The surface this nanobody covers, on a bacterial tRNA (guanosine(18)-2'-O)-methyltransferase, is the end of a helix together with a neighbouring strand and loops. It offers aromatic rings, charged side chains and exposed backbone. Every structure and binding verdict here is computed, not measured.

Target sequence: MQQWEKLLNEKKLSIEEQQRLWDFLSHYITPRRKTLFQEKIAHRTYHITVVVEDIYQERNASAVVRSAECFGVQSVHIIENHNEYKIAKGIAKGADKWVDLHIYDQKEQNNTEVCLQSLKAQGYRLVATTPHQDDCYIHELDLRYPTAFIMGGEKDGLTPTAMEMADAYVKIPIYGFTESFNLSVATAIILYESTRRLHQSDIKWQLSEELRLRKLIEWTLKSVSDANKLLARFFEEQASNAN

Starting nanobody: EVQLQASGGGLVQAGGSLRLSCAASGRIDSDFAMAWFRQAPGKEREFVTAIYRFGGYTSYTDSVKGRFTISRDNAKNTVYLEMNSLKPEDTAVYYCATLDPNEVGNYQEADSLNYWGQGTQVTVSS

Backbone model:
């Protein structure tokens, strides 16, 4: 975690303080970059998120992160239960620059349970992407609630833990002899259909004003040189102006 | 808007029991999520327990595990907190809190929740 990330978390800035911080930081990026950030932030959502459990190929994990970013799905969760195979390190540099990437790779815990418990605590409906007697098609899934799609690994599918914790089950219609899609393709289809339906709905999927400001600040700090010094300077100036 | 009404507090001897209720009204779904927080005098509001939207999944802070039980009656839009084996350190104002059904937050973090009941006082004497 970067020093500036720790400081932002500790300060717990008001909306007004965050607006002033972003105004200050935006002087250090081009007007074109600022406009681009404002355009992109309007399409970001936490209403949909994606979880990838125990995949064996780094390329699939990187593709999931890229797909989430492309569709405006702001958070991605990578579960790694196998201590011999470090998928999280294989995710291409920069793929996580614009998204919240969460890695669950501790050796002596059930990382699936930890991840999925955290998502339930955030209000997510856990939706397994695996065949089940109670499954439904992705185009029929109720999206009124925040939804976390759980994608299983290529060889073993979802663990018993993930299956037990899932609240619902979804499938993509398949009309061929082949019974499944490649993991990264299935993820892209799920995210496309779900975000398409959200954009056409009256569901409030957009970020709150406070979350928008927080992400804009984070994106700007990731785009400037010496973000720690700039942040420190801002707080010094705020303390001087409070007098 | 969501309105929350917490009740059931009172004075009880150490080792005793109380049952708190939080009734929800307004824009709320069946199978709603709810958290209980408490605030002792001179301390910050702290997470106690939550029940989540699906499957009856629950969380408890370590100090109340095995003594407190959270449950939900979807027909009455009410969440209950059964508190057993009460200790003097459980003395606090207890608040229930929630989010809009379509919002993402953290039910274990007070700053994430935007609807709060008025609180009910629980006092445990030694």
């Amino acid at each position: 975690m970067q020093q500036w990330e720790k400081l932002l978390n500790e300060k717990k800035l008001s909306i007004e303080e965050q607006q002033r911080l972003w105004d200050f930081l935006s002087h250090y990026i081009t007007p074109r970059r600022k406009t681009l950030f404002q355009e992109k932030i309007a399409h970001r959502t936490y209403h949909i998120t994606v979880v990838v459990e125990d995949i064996y190929q780094e390329r699939n994990a990187s593709a999931v992160v890229r797909s989430a970013e492309c569709f405006g799905v702001q958070s991605v969760h990578i579960i790694e239960n196998h201590n011999e195979y470090k998928i999280a390190k294989g995710i291409a540099k920069g793929a996580d620059k614009w998204v919240d990437l969460h890695i669950y790779d501790q050796k002596e815990q059930n990382n699936t349970e930890v991840c999925l418990q955290s998502l339930k605590a955030q209000g997510y409906r856990l939706v397994a992407t695996t065949p089940h007697q109670d499954d439904c098609y992705i185009h029929e899934l109720d999206l009124r609630y925040p939804t976390a799609f759980i994608m299983g690994g290529e060889k073993d599918g979802l663990t018993p833990t993930a299956m037990e914790m899932a609240d619902a089950y979804v499938k993509i219609p398949i009309y061929g002899f082949t019974e499944s899609f490649n993991l990264s393709v299935a993820t892209a289809i799920i995210l496309y259909e779900s975000t398409r339906r959200l954009h056409q709905s009256d569901i409030k999927w957009q970020l709150s004003e406070e979350l928008r400001l927080r992400k804009l600040i984070e994106w700007t700090l990731k785009s400037v040189s010496d973000a720690n010094k700039l942040l420190a300077r801002f707080f010094e100036e705020q303390a001087s102006n409070a007098n | 808007e969501v309105q929350l009404q917490a009740s059931g507090g009172g004075l009880v001897q150490a080792g005793g029991s109380l049952r708190l209720s939080c009734a929800a009204s307004g824009r709320i779904d069946s199978d709603f999520a709810m958290a209980w927080f408490r605030q002792a005098p001179g301390k910050e509001r702290e997470f106690v327990t939550a029940i989540y939207r699906f499957g009856g999944y629950t969380s408890y802070t370590d100090s109340v595990k095995g003594r407190f039980t959270i449950s939900r009656d979807n027909a009455k839009n009410t969440v209950y907190l059964e508190m057993n084996s009460l200790k003097p350190e459980d003395t606090a104002v207890y608040y229930c809190a929630t989010l809009d059904p379509n919002e993402v937050g953290n039910y274990q973090e007070a700053d994430s929740l935007n609807y709060w009941g008025q609180g009910t006082q629980v006092t445990v004497s030694s």

Numbering runs sequentially along each chain, without an antibody scheme. Each step makes substitutions in the template, the best binder so far.

Problem: Classify p.Tyr107Asn/p.Asp111Asn, both in CDR3, as affinity-enhancing, affinity-reducing or neutral.

Solution: Strongly affinity-reducing, by prediction. In the template, Tyr107 lies against target Ala121, Gln122 and Gly123 and makes a backbone hydrogen bond with Ala121, while Asp111 forms a salt bridge with target Lys12. The variant, lacking both ring and charge, has no reliable pose. Either loss could matter.

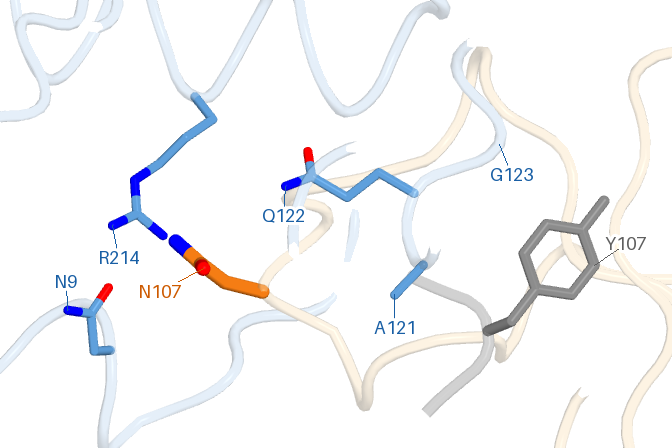
p.Tyr107Asn overlaid on the earlier pose near target Ala121, Gln122 and Gly123, with the old side chain gray, the new orange and target residues blue. Each close-up shows one of several predicted models, with close polar atoms joined by dashes; a bond that most other predictions lack is treated as absent in the text.

Problem: Before we order p.Asp29Pro/p.Tyr52Phe/p.Tyr57Met, does it hurt binding?

Solution: Yes, predicted binding suffers badly. Asp29 in CDR1 hydrogen-bonds to target Tyr145, which proline's side chain cannot do. In CDR2, both tyrosines rest on target Lys120, and Tyr52 also on Ala121. No dependable complex emerges to show which change is responsible.

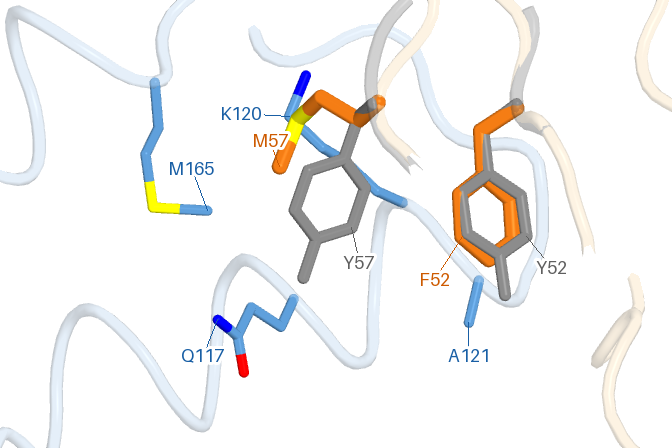
p.Tyr57Met and p.Tyr52Phe overlaid on the earlier pose, by target Gln117, Lys120 and Ala121.

Problem: Tell me whether p.Phe54Asp/p.Gly105His affects binding.

Solution: It seems to: modelled binding weakens sharply, and the pose becomes uncertain. Phe54 in CDR2 covers target Arg125, Tyr145 and Asp167, so aspartate would put like charges close together. Gly105 in CDR3 hydrogen-bonds backbone to backbone with target Gln122, where histidine may not fit.

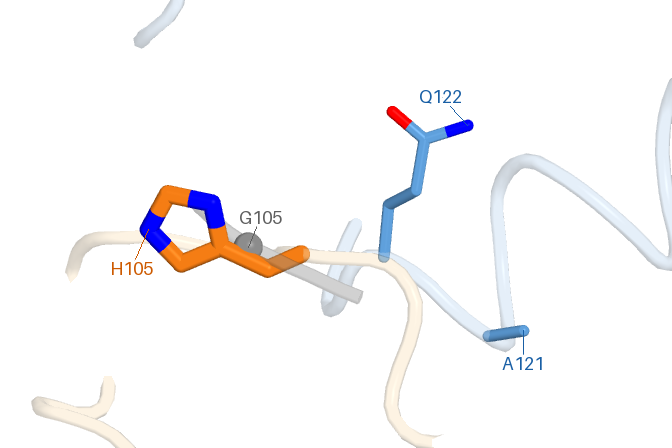
p.Gly105His overlaid on the earlier pose, beside target Ala121 and Gln122.

Problem: Rate p.Tyr57Thr, in CDR2, as positive, negative or null for affinity.

Solution: Positive, the prediction says, and this becomes the template. Threonine keeps tyrosine's contact with target Lys120. Binder Ser59 gains a hydrogen bond to target Gln117, though binder Tyr107 loses touch with target Gly123. Perhaps the smaller side chain lets CDR2 settle against the helix.

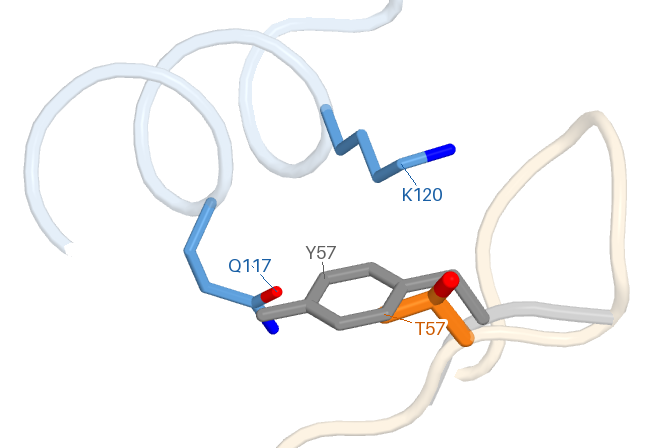
p.Tyr57Thr with target Gln117 and Lys120.

Problem: How does p.Tyr52Phe/p.Phe54Trp/p.Gln108Glu look for binding?

Solution: Promising: computed binding improves, and all three substitutions enter the template. Phe52 still meets target Lys120 and Ala121 without the hydroxyl. Trp54's broader ring adds target Tyr124 to the old contacts, and Glu108 in CDR3 leans on target Ala121, which glutamine only grazed. Binder Thr57 now hydrogen-bonds to target Lys120, and the bond to target Gln117 passes from Ser59 to Thr58's backbone. Fuller packing is a plausible cause, but the credit cannot be divided.

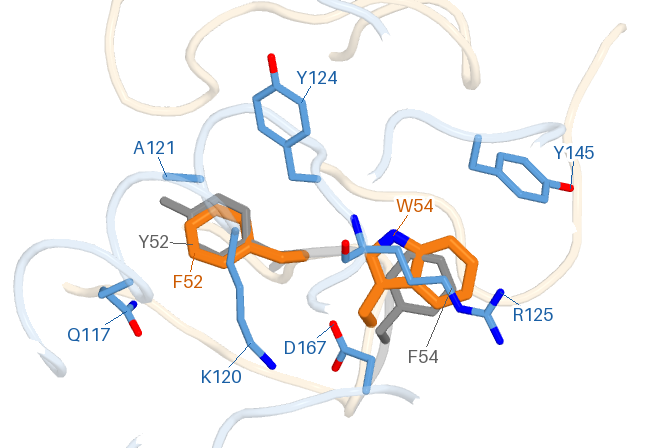
p.Phe54Trp and p.Tyr52Phe among target Lys120, Ala121, Tyr124, Arg125, Tyr145 and Asp167.

Problem: Is p.Phe52Tyr/p.Gly55Tyr/p.Thr58His, all in CDR2, likely to be harmful?

Solution: Yes, it is predicted to be very harmful, with no trustworthy pose. Tyr52 was accommodated earlier, and Thr58 reaches target Gln117 through backbone, which histidine retains. That casts suspicion, without proof, on a bulky ring replacing Gly55, which just brushes target Asp167.

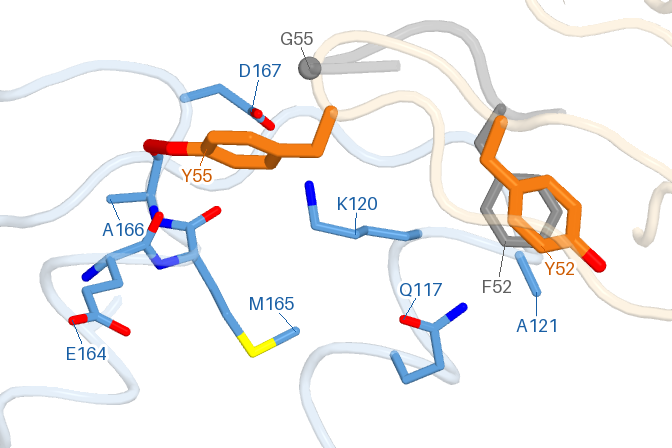
p.Phe52Tyr and p.Gly55Tyr near target Lys120, Ala121, Met165 and Asp167.

Problem: Which class fits p.Pro101Ile/p.Val104Pro in CDR3: enhancing, reducing or neutral?

Solution: Reducing, with a large predicted loss and no settled pose. Pro101 rests on target Tyr145, and Val104 nestles among target Tyr46, Tyr124 and Pro146. The replacements are also nonpolar, but moving a proline changes which shapes a loop can adopt.

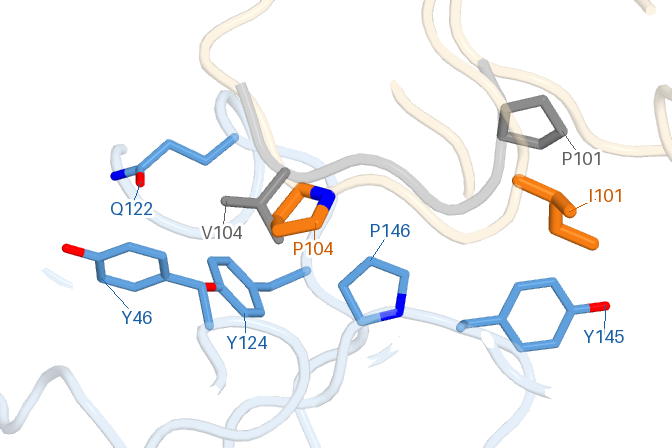
p.Val104Pro and p.Pro101Ile with target Tyr46, Tyr124, Tyr145 and Pro146.

Problem: Before p.Val104Arg/p.Asp111Tyr goes on the order sheet, does it hurt binding?

Solution: Yes, expected binding suffers. Arg104 keeps valine's partners and adds a hydrogen bond to target Gln122. Position 111 has no stable target contact in this template or in the variant. The contacts leave the loss unexplained, though placing a charge in a nonpolar hollow may be costly.

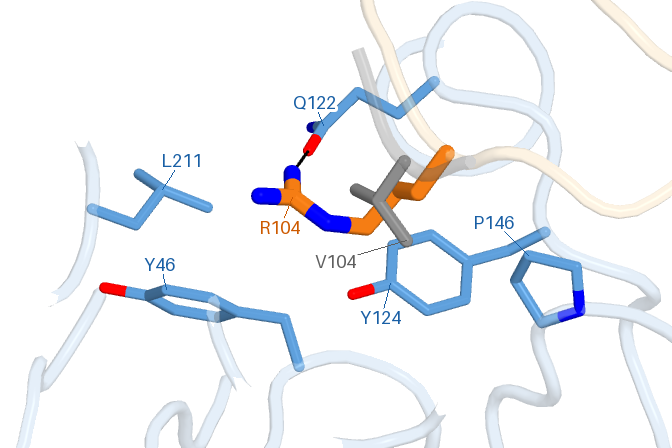
p.Val104Arg with target Tyr46, Gln122, Tyr124 and Pro146.

Problem: Does p.Val104Pro by itself affect binding?

Solution: It seems to: predicted binding falls steeply. Proline still touches target Tyr46 but loses Tyr124 and Pro146. Its ring, tied back to the backbone, apparently cannot fill the hollow. This substitution could alone account for the earlier result with p.Pro101Ile.

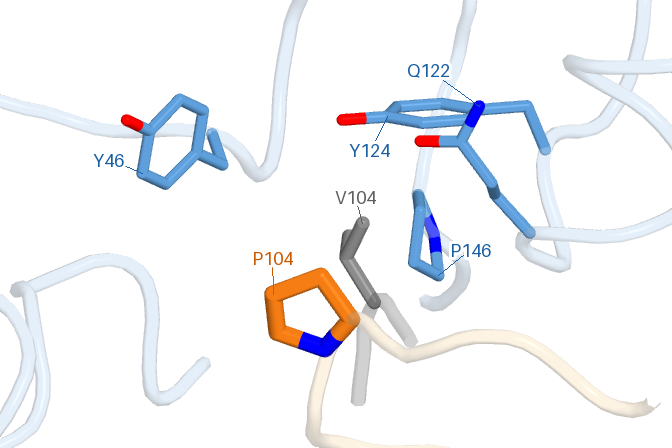
p.Val104Pro with target Tyr46, Tyr124 and Pro146.

Problem: Rate p.Pro101Ser/p.Glu103Tyr/p.Tyr107Phe, all in CDR3, for affinity.

Solution: Strongly negative in the model. Ser101 still touches target Tyr145, and Phe107 keeps the backbone bond to target Ala121. Glu103 only skims target Gln122 and Pro146, whereas Tyr103 lies against target Lys204. Binder Arg53 trades packing on target Tyr145 for a hydrogen bond to target Gly123's backbone. These modest shifts hardly explain the drop; losing proline's stiffness or an acid near Lys204 might contribute.

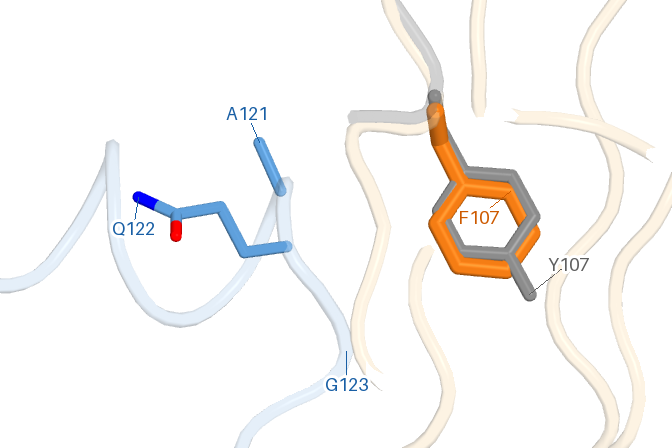
p.Tyr107Phe beside target Ala121, Gln122 and Gly123.

Problem: How does p.Val104Leu look?

Solution: Unremarkable, with predicted binding about unchanged, so the template keeps valine. Leucine meets the same target residues, Tyr46, Tyr124 and Pro146. The hollow seems to accept a slightly larger branched hydrocarbon without rewarding it.

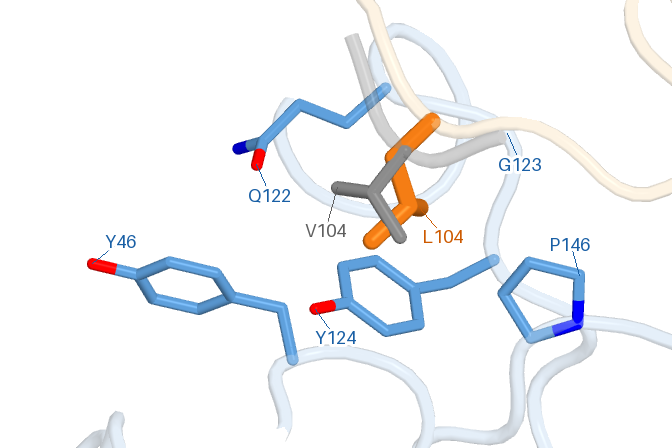
p.Val104Leu with target Tyr46, Tyr124 and Pro146.

Problem: Is p.Val104Ala likely to harm binding?

Solution: Yes, severely, by computation. Alanine keeps target Tyr124 and Pro146 but falls short of Tyr46, and binder Thr57 loses its hydrogen bond to target Lys120. Taken with proline and leucine, this suggests that position 104 must span the whole hollow.

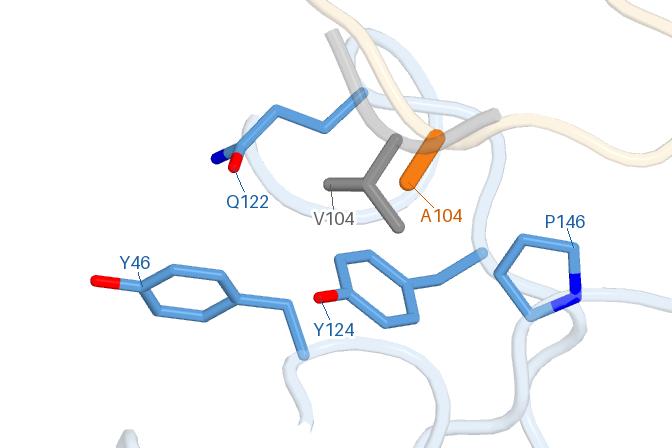
p.Val104Ala with target Tyr46, Tyr124 and Pro146.

Problem: Classify p.Phe52Leu/p.Ser59Asp/p.Gly105Glu by its effect on affinity.

Solution: Heavily affinity-reducing in prediction, with no convincing pose. Leucine removes the flat ring lying on target Lys120 and Ala121. Aspartate adds charge where Ser59 lightly touches target Gln117, and glutamate may crowd Gly105's backbone bond to target Gln122. Their effects cannot be separated.

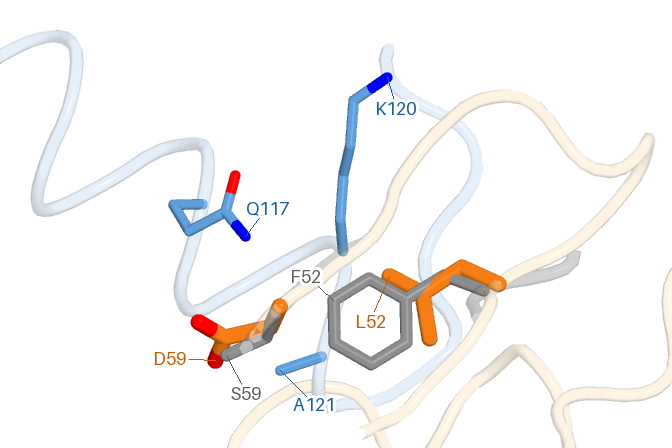
p.Phe52Leu and p.Ser59Asp overlaid on the earlier pose, near target Gln117, Lys120 and Ala121.

Problem: Before we order p.Asp31Asn/p.Leu99Arg, in CDR1 and CDR3, does it hurt binding?

Solution: No, it is predicted to help, and both substitutions join the template. Neither position holds a lasting target contact, before or after. Instead, binder Arg53 gains a hydrogen bond to target Tyr145, and Trp54 one to target Gly123's backbone. The benefit looks indirect, perhaps through loop positioning or a more positive net charge, and cannot be assigned to either change.

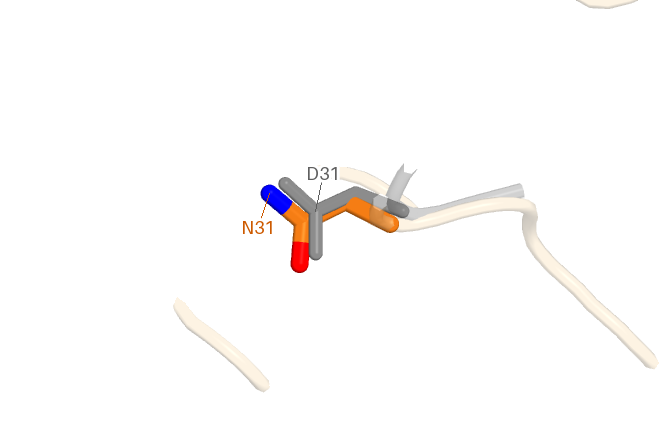
p.Asp31Asn, with no target residue close enough to draw.

Problem: Tell me whether p.Asn106Gly/p.Tyr107Asp, in CDR3, affects binding.

Solution: It seems to: modelled binding weakens. Asn106 rests on target Gln122, whereas glycine merely grazes Ala121. Asp107 keeps the backbone bond to target Ala121 and packs there, and binder Arg99 gains a bond to Gln122's backbone. However, binder Pro101 leaves target Tyr145 and Glu108 leaves Ala121, suggesting a looser loop.

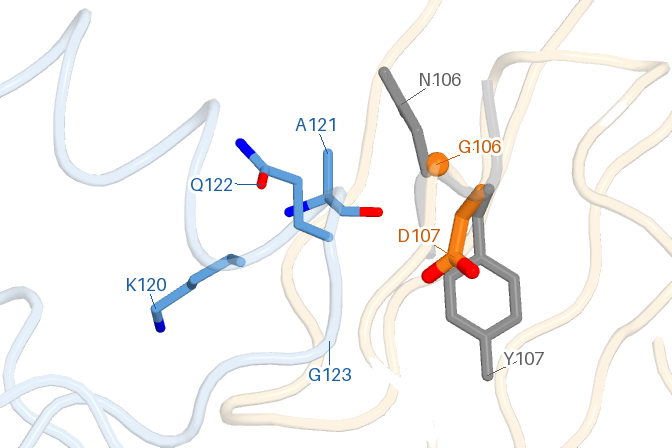
p.Tyr107Asp and p.Asn106Gly by target Lys120, Ala121, Gln122 and Gly123.

Problem: Rate p.Arg53Leu/p.Gly55Ala/p.Gly105Gln as positive, negative or null.

Solution: Very negative, as computed, and the pose is unresolved. Leucine cannot reproduce Arg53's side-chain hydrogen bonding at target Tyr145. The other substitutions add bulk where Gly55 skirts target Lys120 and Asp167 and where Gly105 bonds to target Gln122. Glycine permits close approaches and tight turns, so any of the three could be responsible.

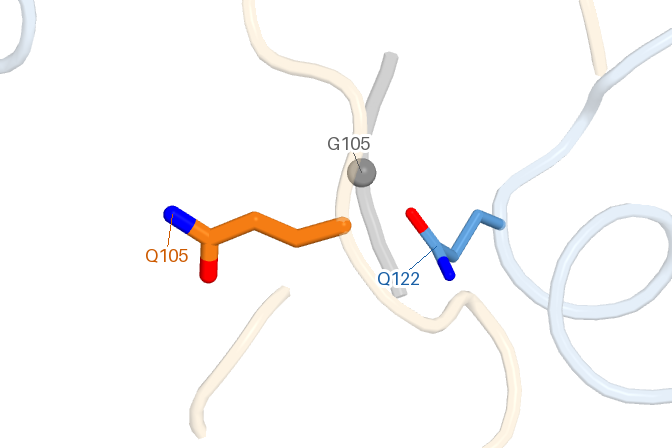
p.Gly105Gln beside target Gln122.

Problem: How does p.Arg53Tyr/p.Thr57Ile, in CDR2, look for binding?

Solution: Poor; predicted binding deteriorates greatly. Tyr53 still lies on target Tyr145 but loses the hydrogen bond. Ile57, lacking a hydroxyl, loses its bond to target Lys120 and scarcely reaches it. The binder shifts: Asp29 and Trp54 lose their bonds to target Tyr145 and Gly123, and Phe52 slides from target Ala121 to Gly123. New contacts, from binder Arg99 to target Gln122 and binder Asn102 to target Lys204, apparently do not compensate.

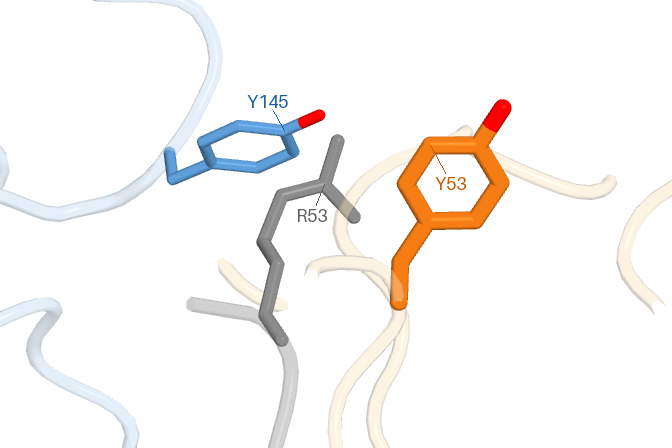
p.Arg53Tyr beside target Tyr145, with the old binder overlaid on the new pose.

The best design carries p.Asp31Asn/p.Tyr52Phe/p.Phe54Trp/p.Tyr57Thr/p.Leu99Arg/p.Gln108Glu. It is predicted to bind far better than the starting nanobody, with a confidently modelled interface.

Final sequence: EVQLQASGGGLVQAGGSLRLSCAASGRIDSNFAMAWFRQAPGKEREFVTAIFRWGGTTSYTDSVKGRFTISRDNAKNTVYLEMNSLKPEDTAVYYCATRDPNEVGNYEEADSLNYWGQGTQVTVSS

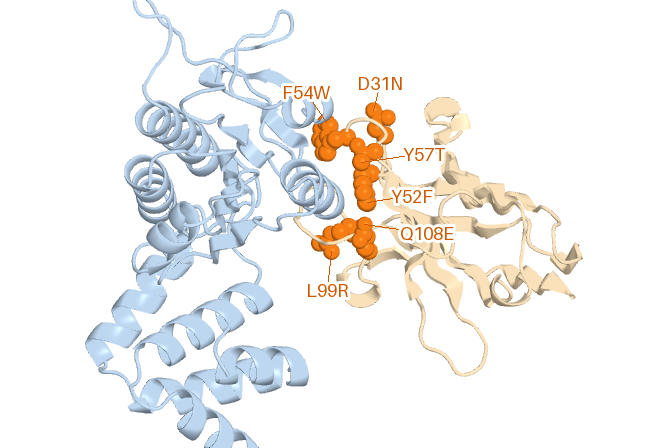
The whole final complex, target pale blue and binder pale orange, with side chains that differ from the start as orange spheres.

What does this target want? The predictions favor a branched, nonpolar side chain at binder position 104, valine or leucine, filling the hollow between target Tyr46, Tyr124 and Pro146. In CDR2 they favor threonine at 57, hydrogen-bonding to target Lys120. These preferences rest on single substitutions.

With less certainty, they favor aromatic rings at 52, over target Lys120 and Ala121, and at 54, over target Arg125, Tyr145 and Asp167. Around target Tyr145, the best model uses binder Asp29 and Arg53 for hydrogen bonds and Pro101 for packing, while binder Glu103 pairs with target Lys204. Binder Gly105 and Tyr107 hold the end of the target helix through backbone bonds to Gln122 and Ala121. Asn31 and Arg99 are favored as a pair, despite making no steady contact.

The predictions argue most clearly against alanine or proline at 104. They also counsel against replacing Gly55 or Gly105, or removing the hydrogen-bonding groups at 53 and 57, although those changes are tested only in combinations.